# Designing a minibinder for competence protein ComEA

Target, bacterial ComEA (possibly a single domain): MSTHLSVRRAVQVLICSLLPASVWAGPVDINSADAATIAKELQGIGLSKAQDIVEYREKNGAFKSADELRKIKGIGAKTLERNRVNIRMDSATAGARKGG

Starting minibinder, 94 residues: SLEEEIENILEDIVQEILVKVLKKNPNLSPEKIAKIAKKLLREEYGLDVKSATFDKKYNEFDVIVTVGGRDFPLEFGLEAVEDAVKKAIAAENQ

A model of the two together, with the target as the first chain:
Amino acid sequence: MSTHLSVRRAVQVLICSLLPASVWAGPVDINSADAATIAKELQGIGLSKAQDIVEYREKNGAFKSADELRKIKGIGAKTLERNRVNIRMDSATAGARKGG
Amino acid sequence: SLEEEIENILEDIVQEILVKVLKKNPNLSPEKIAKIAKKLLREEYGLDVKSATFDKKYNEFDVIVTVGGRDFPLEFGLEAVEDAVKKAIAAENQ
Repeated sequence: MSTHLSVRRAVQVLICSLLPASVWAGPVDINSADAATIAKELQGIGLSKAQDIVEYREKNGAFKSADELRKIKGIGAKTLERNRVNIRMDSATAGARKGG
Repeated sequence: SLEEEIENILEDIVQEILVKVLKKNPNLSPEKIAKIAKKLLREEYGLDVKSATFDKKYNEFDVIVTVGGRDFPLEFGLEAVEDAVKKAIAAENQ
């Protein structure tokens, strides 16, 4: 009967549902990553917002804290807190230490 | 993606309305600004605004718009909206 097909579809959905939402989200350096990488790795940040992030750092210099992201349209506290563990700024800090 | 395009359009519309209301009413509390913005989003754009509130803890406007049965939670920091108001005023001064 068709029960076997329904079980296969249910298993596929269950496996996808068991994967954490951030399984493909890894740390991203918002001071060096391109817009495509930022959009891929941060949740709730699409390509348009990621381009705004890159534009912001070009005009204002490297981000000094993740909280500066809240200056960008559509990035508020909830989006920031969801992504905080995946946001790095080590390039600016690492560059300073590396030079020292 | 279509969802990202919808989100971007909604964000542009909602920010424009927040800027308009705040610029016209600089002495109103952010809570009242959100209330007026919700009304205008519904009346001028026909948007299905599920909620429009101001979160004092995070100092941000939280607006939820429903399109095609899907909720789009949008976030606008008060400082970011105020900066947009300043830019709009500067553009008017040429």

The target site comprises helical residues Ser48, Lys49, Asp67, Arg70, Lys71 and Ala77 to Thr79, together with loop residues Gly46 and Lys73 to Gly76. All structures and binding effects here are computed, not measured. Each trial makes a replacement in the template, the best binder so far.

## Trial 1: D12P

Asp12, in binder helix 1, forms a salt bridge with target Lys73. What does proline do here?

Prediction: The replacement is strongly disfavored by the calculation, and no reliable bound arrangement emerges. Proline lacks both the charge and a backbone NH, so it probably sacrifices the bridge and distorts the helix.

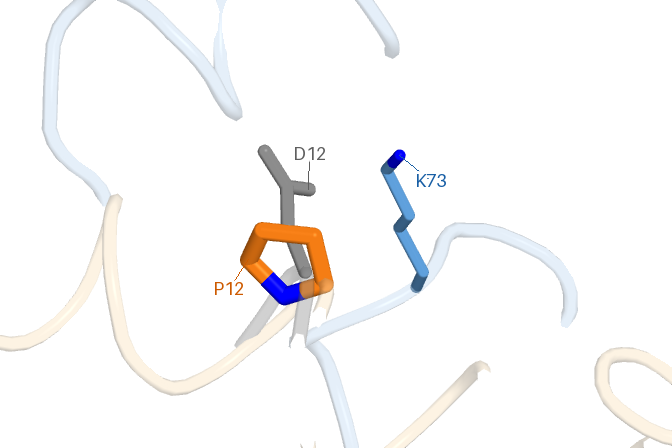
D12P near target Lys73, with the old side chain gray, the new one orange and target residues blue. Each close-up shows one of several predicted models, with close polar atoms joined by dashes; only those that persist from model to model count as bonds in the text.

## Trial 2: G77W

Gly77, in binder strand 3, has no consistent target contact. How does tryptophan fare?

Prediction: It is expected to enhance affinity, and G77W enters the template. The ring lies against target Arg70 and Lys71, whose long, cationic side chains plausibly suit an aromatic face. Binder Glu60 gains a bridge to Arg70, while binder Glu75 trades its backbone bond to target Gly74 for bonds to the Ala77 and Lys78 backbone.

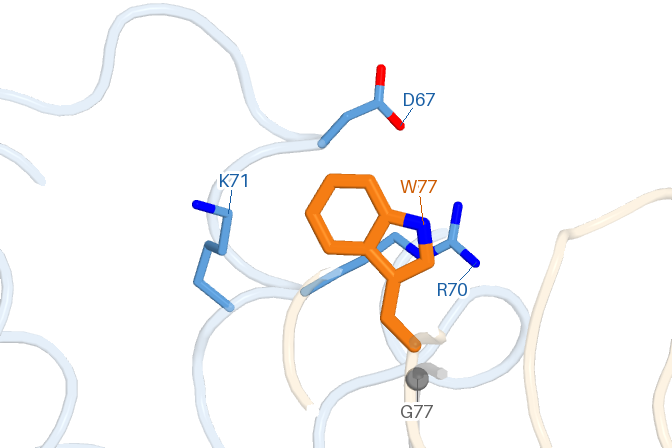
G77W with target Asp67, Arg70 and Lys71.

## Trial 3: E11I

Glu11, in binder helix 1, pairs with target Lys49 and rests against Lys73 and Gly74. What follows from isoleucine?

Prediction: This is a better predicted binder, and E11I is carried forward. The salt bridge goes, but the packing stays and binder Glu75 regains its backbone bond to target Gly74. A nonpolar group may sit comfortably against this loop.

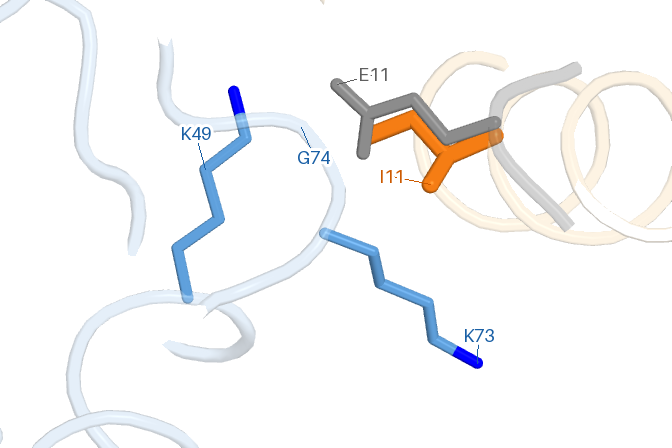
E11I with target Lys49, Lys73 and Gly74.

## Trial 4: E60K

Glu60, in binder strand 2, bridges to target Arg70, touches Gly76 and Ala77, and hydrogen-bonds to the Ala77 backbone. What if its charge is reversed?

Prediction: E60K is predicted to destabilize the complex severely, leaving no dependable pose. Lysine cannot accept the hydrogen bond and would likely repel Arg70.

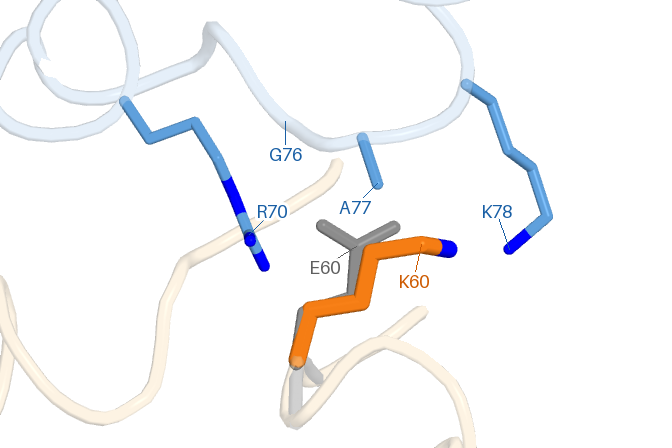
E60K laid onto the template's pose, with target Arg70, Gly76, Ala77 and Lys78.

## Trial 5: E75Q

Glu75, in binder strand 3, packs against target Gly76 and Lys78 and hydrogen-bonds to Thr79 and the backbone of Gly74, Ala77 and Lys78. How does glutamine compare?

Prediction: The calculation disfavors it, so Glu75 stays. The packing survives, but the hydrogen bonds vanish, as does binder Asp62's bridge to target Lys78. A carboxylate probably suits the exposed NH groups at the start of this target helix better than a neutral amide.

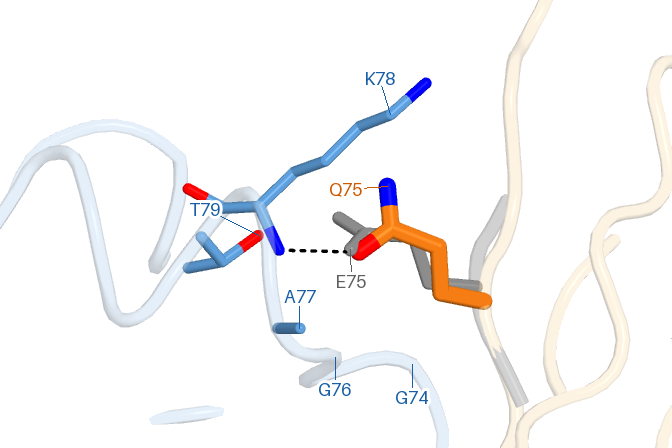
E75Q with target Gly74 and Gly76 to Thr79.

## Trial 6: E75N

What happens when the same Glu75, bonded along the start of that helix, becomes asparagine?

Prediction: A large drop in affinity is expected. Asn75 keeps only a hydrogen bond to target Thr79, and binder Glu60 loses its bridge to target Arg70. Losing reach as well as charge likely explains why it trails glutamine.

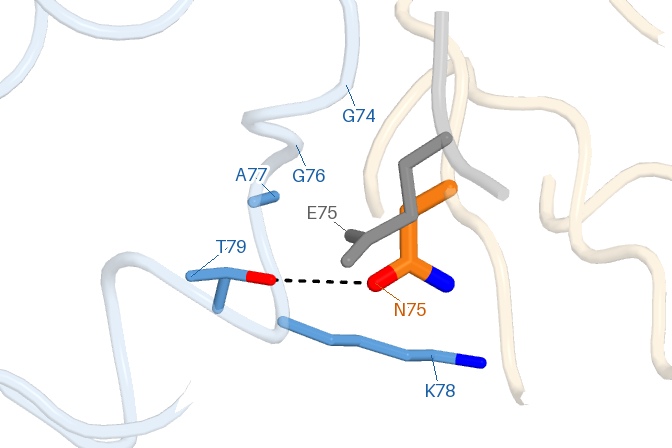
E75N with target Gly74 and Gly76 to Thr79.

## Trial 7: W77M

Binder Trp77 leans on target Arg70 and Lys71. What is the effect of methionine?

Prediction: W77M is a poorer predicted binder and is set aside. Methionine touches both residues, but a flexible chain probably covers them less well than a broad ring.

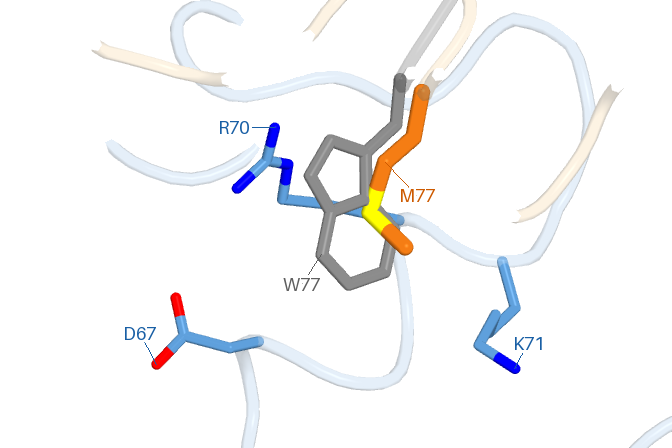
W77M with target Asp67, Arg70 and Lys71.

## Trial 8: W77N

How does asparagine do in place of the ring against target Arg70 and Lys71?

Prediction: It is heavily disfavored by the calculation. Asn77 reaches only Arg70, binder Glu60 loses its salt bridge, and binder Glu75 loses its bonds to the target's Ala77 and Lys78 backbone. A large side chain here seems to steady neighboring contacts.

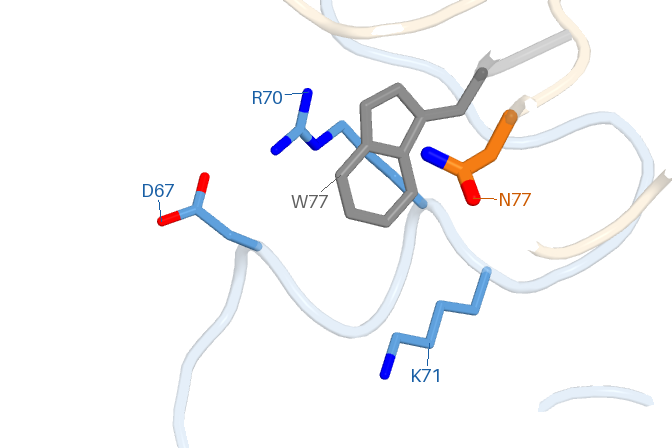
W77N with target Asp67, Arg70 and Lys71.

## Trial 9: I11D

Binder Ile11 sits against target Lys73 and Gly74. What does aspartate bring?

Prediction: Computed affinity is about the same, and the template keeps Ile11. Asp11 bridges to target Lys49 and touches Lys73, but no longer Gly74. The gain and loss may cancel, so this position need not be hydrophobic.

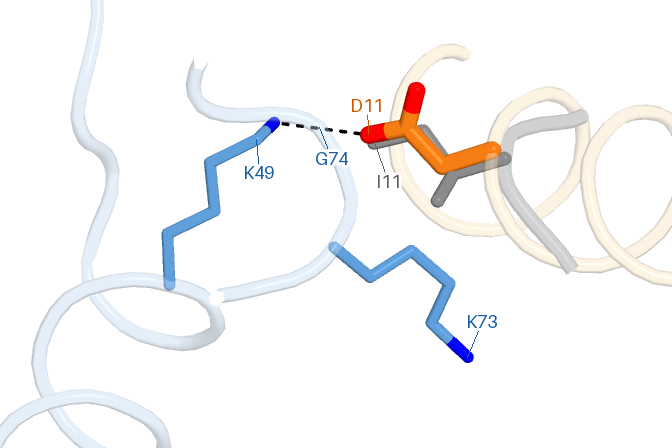
I11D with target Lys49, Lys73 and Gly74.

## Trial 10: E7M

Glu7, in binder helix 1, forms a salt bridge with target Lys49. What does methionine change?

Prediction: E7M is expected to reduce affinity and is not kept. Met7 finds no lasting target contact, suggesting that this position contributes through charge.

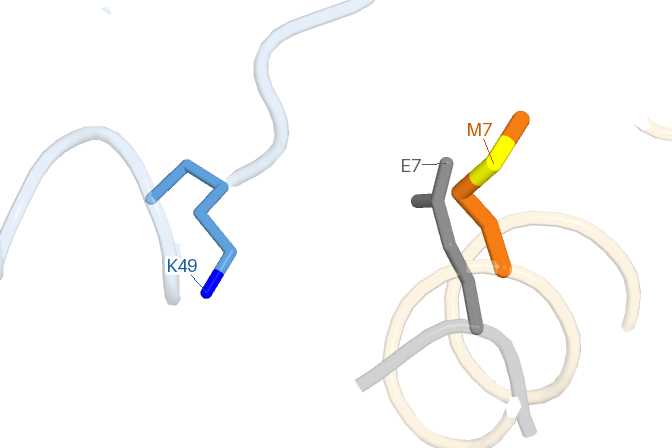
E7M with target Lys49.

## Trial 11: D83Q

Asp83, in binder helix 3, pairs with target Lys71. How does neutral glutamine fare?

Prediction: The variant is a much poorer predicted binder. Gln83 makes no persistent contact, and binder Glu79 also loses its bridge to Lys71. The acids may cooperate in holding that lysine.

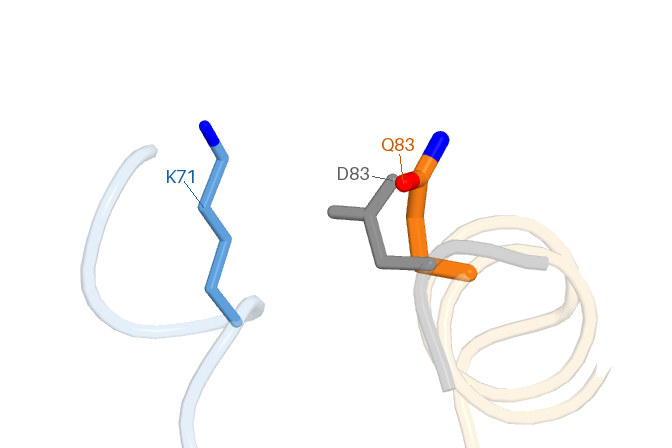
D83Q with target Lys71.

## Trial 12: Y58W

Tyr58, in a binder loop, touches target Ala77 and hydrogen-bonds through its backbone to Arg70. What does a larger ring do?

Prediction: Y58W is predicted to destabilize the complex, so Tyr58 remains. Tryptophan reaches target Ala77, Lys78 and Glu81, but the Arg70 bond disappears and binder Glu75's hydrogen bonds shift. The bulk may push the partners out of alignment.

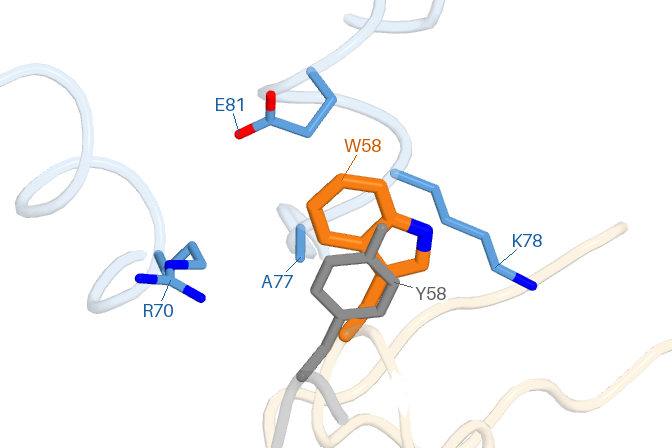
Y58W with target Arg70, Ala77, Lys78 and Glu81.

## Trial 13: Y58V

What if Tyr58, beside target Arg70 and Ala77, becomes the smaller valine?

Prediction: The calculation favors Y58V, which joins the template. Valine preserves both contacts. Binder Glu60 now also packs against Arg70, and binder Glu75 adds a bond to the target's Thr79 backbone, although binder Asp62's bridge to target Lys78 is lost. A compact side chain may permit a closer fit.

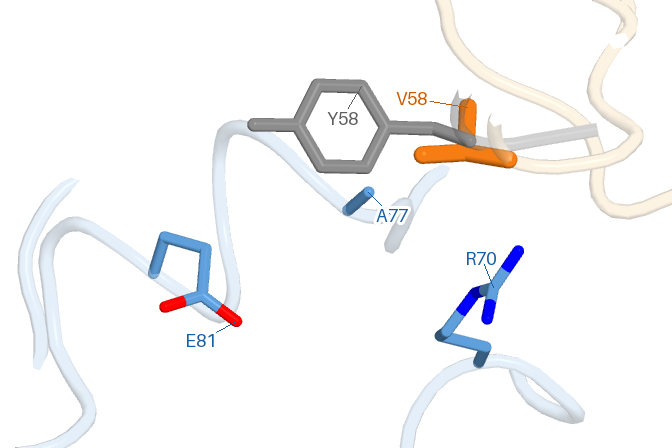
Y58V with target Arg70, Ala77 and Glu81.

## Trial 14: E60M

Binder Glu60 lies against target Arg70, Gly76 and Ala77, with a salt bridge and a hydrogen bond. How does the similarly sized methionine compare?

Prediction: It is expected to reduce affinity sharply, and the modelled pose becomes uncertain. Since neutral and positive replacements both fare badly, the carboxylate itself appears important.

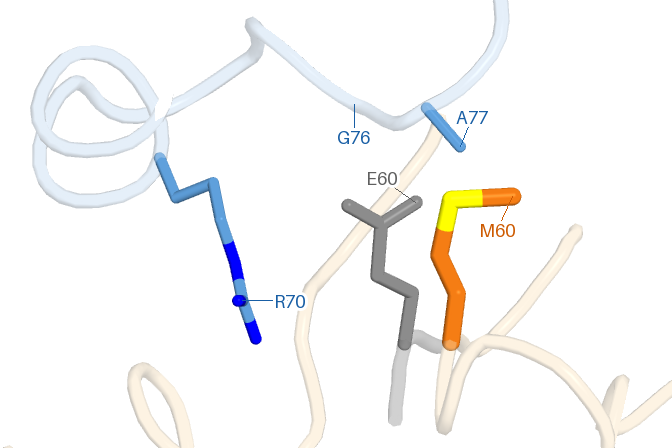
E60M with target Arg70, Gly76 and Ala77.

## Trial 15: F76G

Phe76, in binder strand 3, only grazes target Gly74. What happens without its side chain?

Prediction: F76G is predicted to destabilize the complex greatly. The new glycine bonds to the Gly74 backbone, but binder Glu75 loses that bond, binder Gln15 leaves target Lys73, and binder Trp77 leaves target Arg70. The phenylalanine may support the binder's own fold.

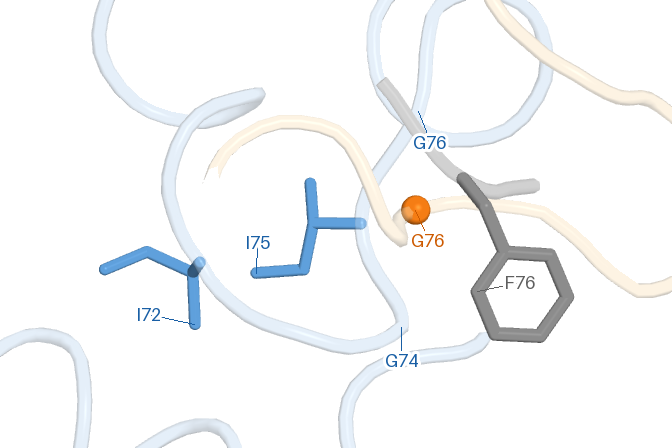
F76G, with the old binder laid onto the new pose, near target Ile72, Gly74, Ile75 and Gly76.

## Trial 16: N8V

Asn8, in binder helix 1, makes only marginal contact with target Ser48. What is the effect of valine?

Prediction: The calculation is essentially indifferent, and Asn8 stays. Valine likewise just brushes Ser48, so the position probably contributes little.

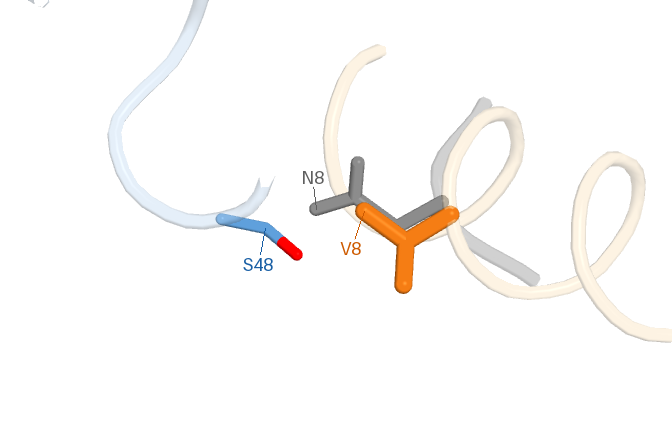
N8V with target Ser48.

## Trial 17: A80I

Ala80, in binder helix 3, packs against target Lys71. How does isoleucine fare?

Prediction: A80I is a far poorer predicted binder. Ile80 still touches Lys71, but binder Glu79 no longer packs against it, and binder Glu75 loses its bond to target Gly74. Crowding is a plausible cause.

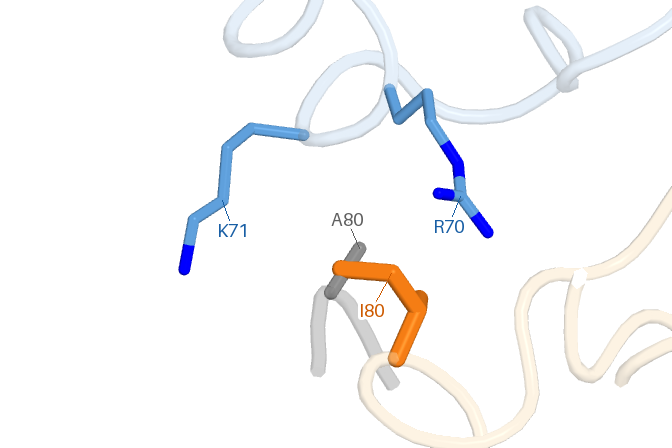
A80I with target Arg70 and Lys71.

## Trial 18: I11E

Binder Ile11 contacts target Lys73 and Gly74. What does restoring glutamate do in the current template?

Prediction: The reversal is disfavored by the calculation, in agreement with trial 3. Glu11 keeps the packing and recovers the bridge to target Lys49, while binder Glu75 loses its bond to Gly74. Aspartate loses that bond too, so the contacts do not explain why glutamate fares worse.

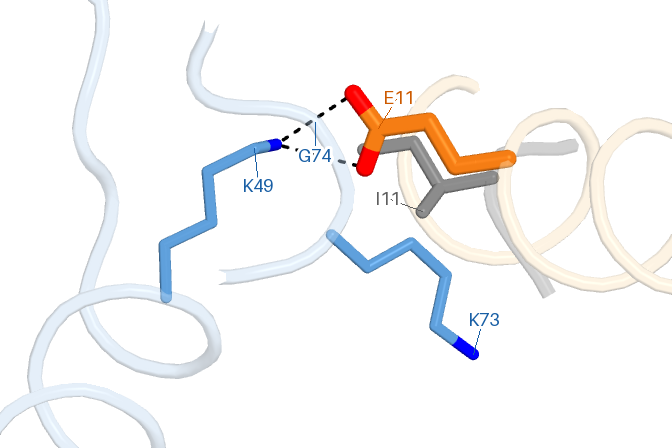
I11E with target Lys49, Lys73 and Gly74.

## The resulting design

The best design is E11I+Y58V+G77W, a far better predicted binder than the start, with a confidently modelled interface.

Final sequence: SLEEEIENILIDIVQEILVKVLKKNPNLSPEKIAKIAKKLLREEYGLDVKSATFDKKVNEFDVIVTVGGRDFPLEFWLEAVEDAVKKAIAAENQ

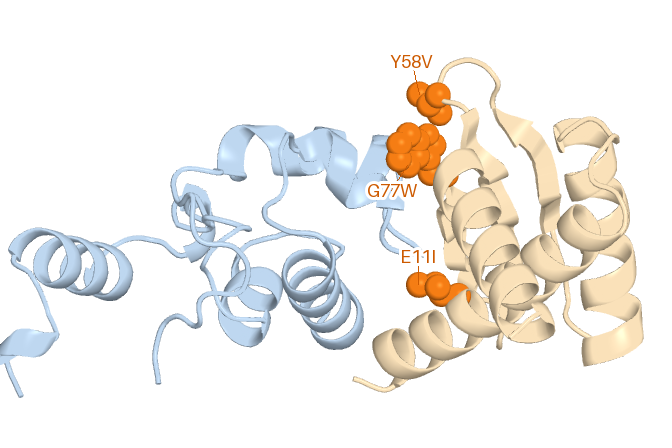
The final complex, with the target pale blue, the binder pale orange and the changed side chains as orange spheres.

## What this target wants

The predictions favor acids placed against this basic surface. Binder Glu60 engages target Arg70 and the Ala77 backbone, binder Glu75 caps the target helix at Ala77 to Thr79, and binder Glu79 and Asp83 hold target Lys71. In helix 1, binder Glu7 and Asp12 pair with target Lys49 and Lys73, respectively.

Among these charges, the calculation prefers a broad aromatic at binder position 77, compact valine at 58 and small alanine at 80. Position 11 takes isoleucine or aspartate better than glutamate, and position 8 accepts asparagine or valine.

The predictions argue against neutralizing the acids at binder positions 7, 60, 75 and 83, a positive charge at 60, proline at 12, and extra bulk at 58 or 80. They also favor keeping binder Phe76, even though it scarcely meets the target.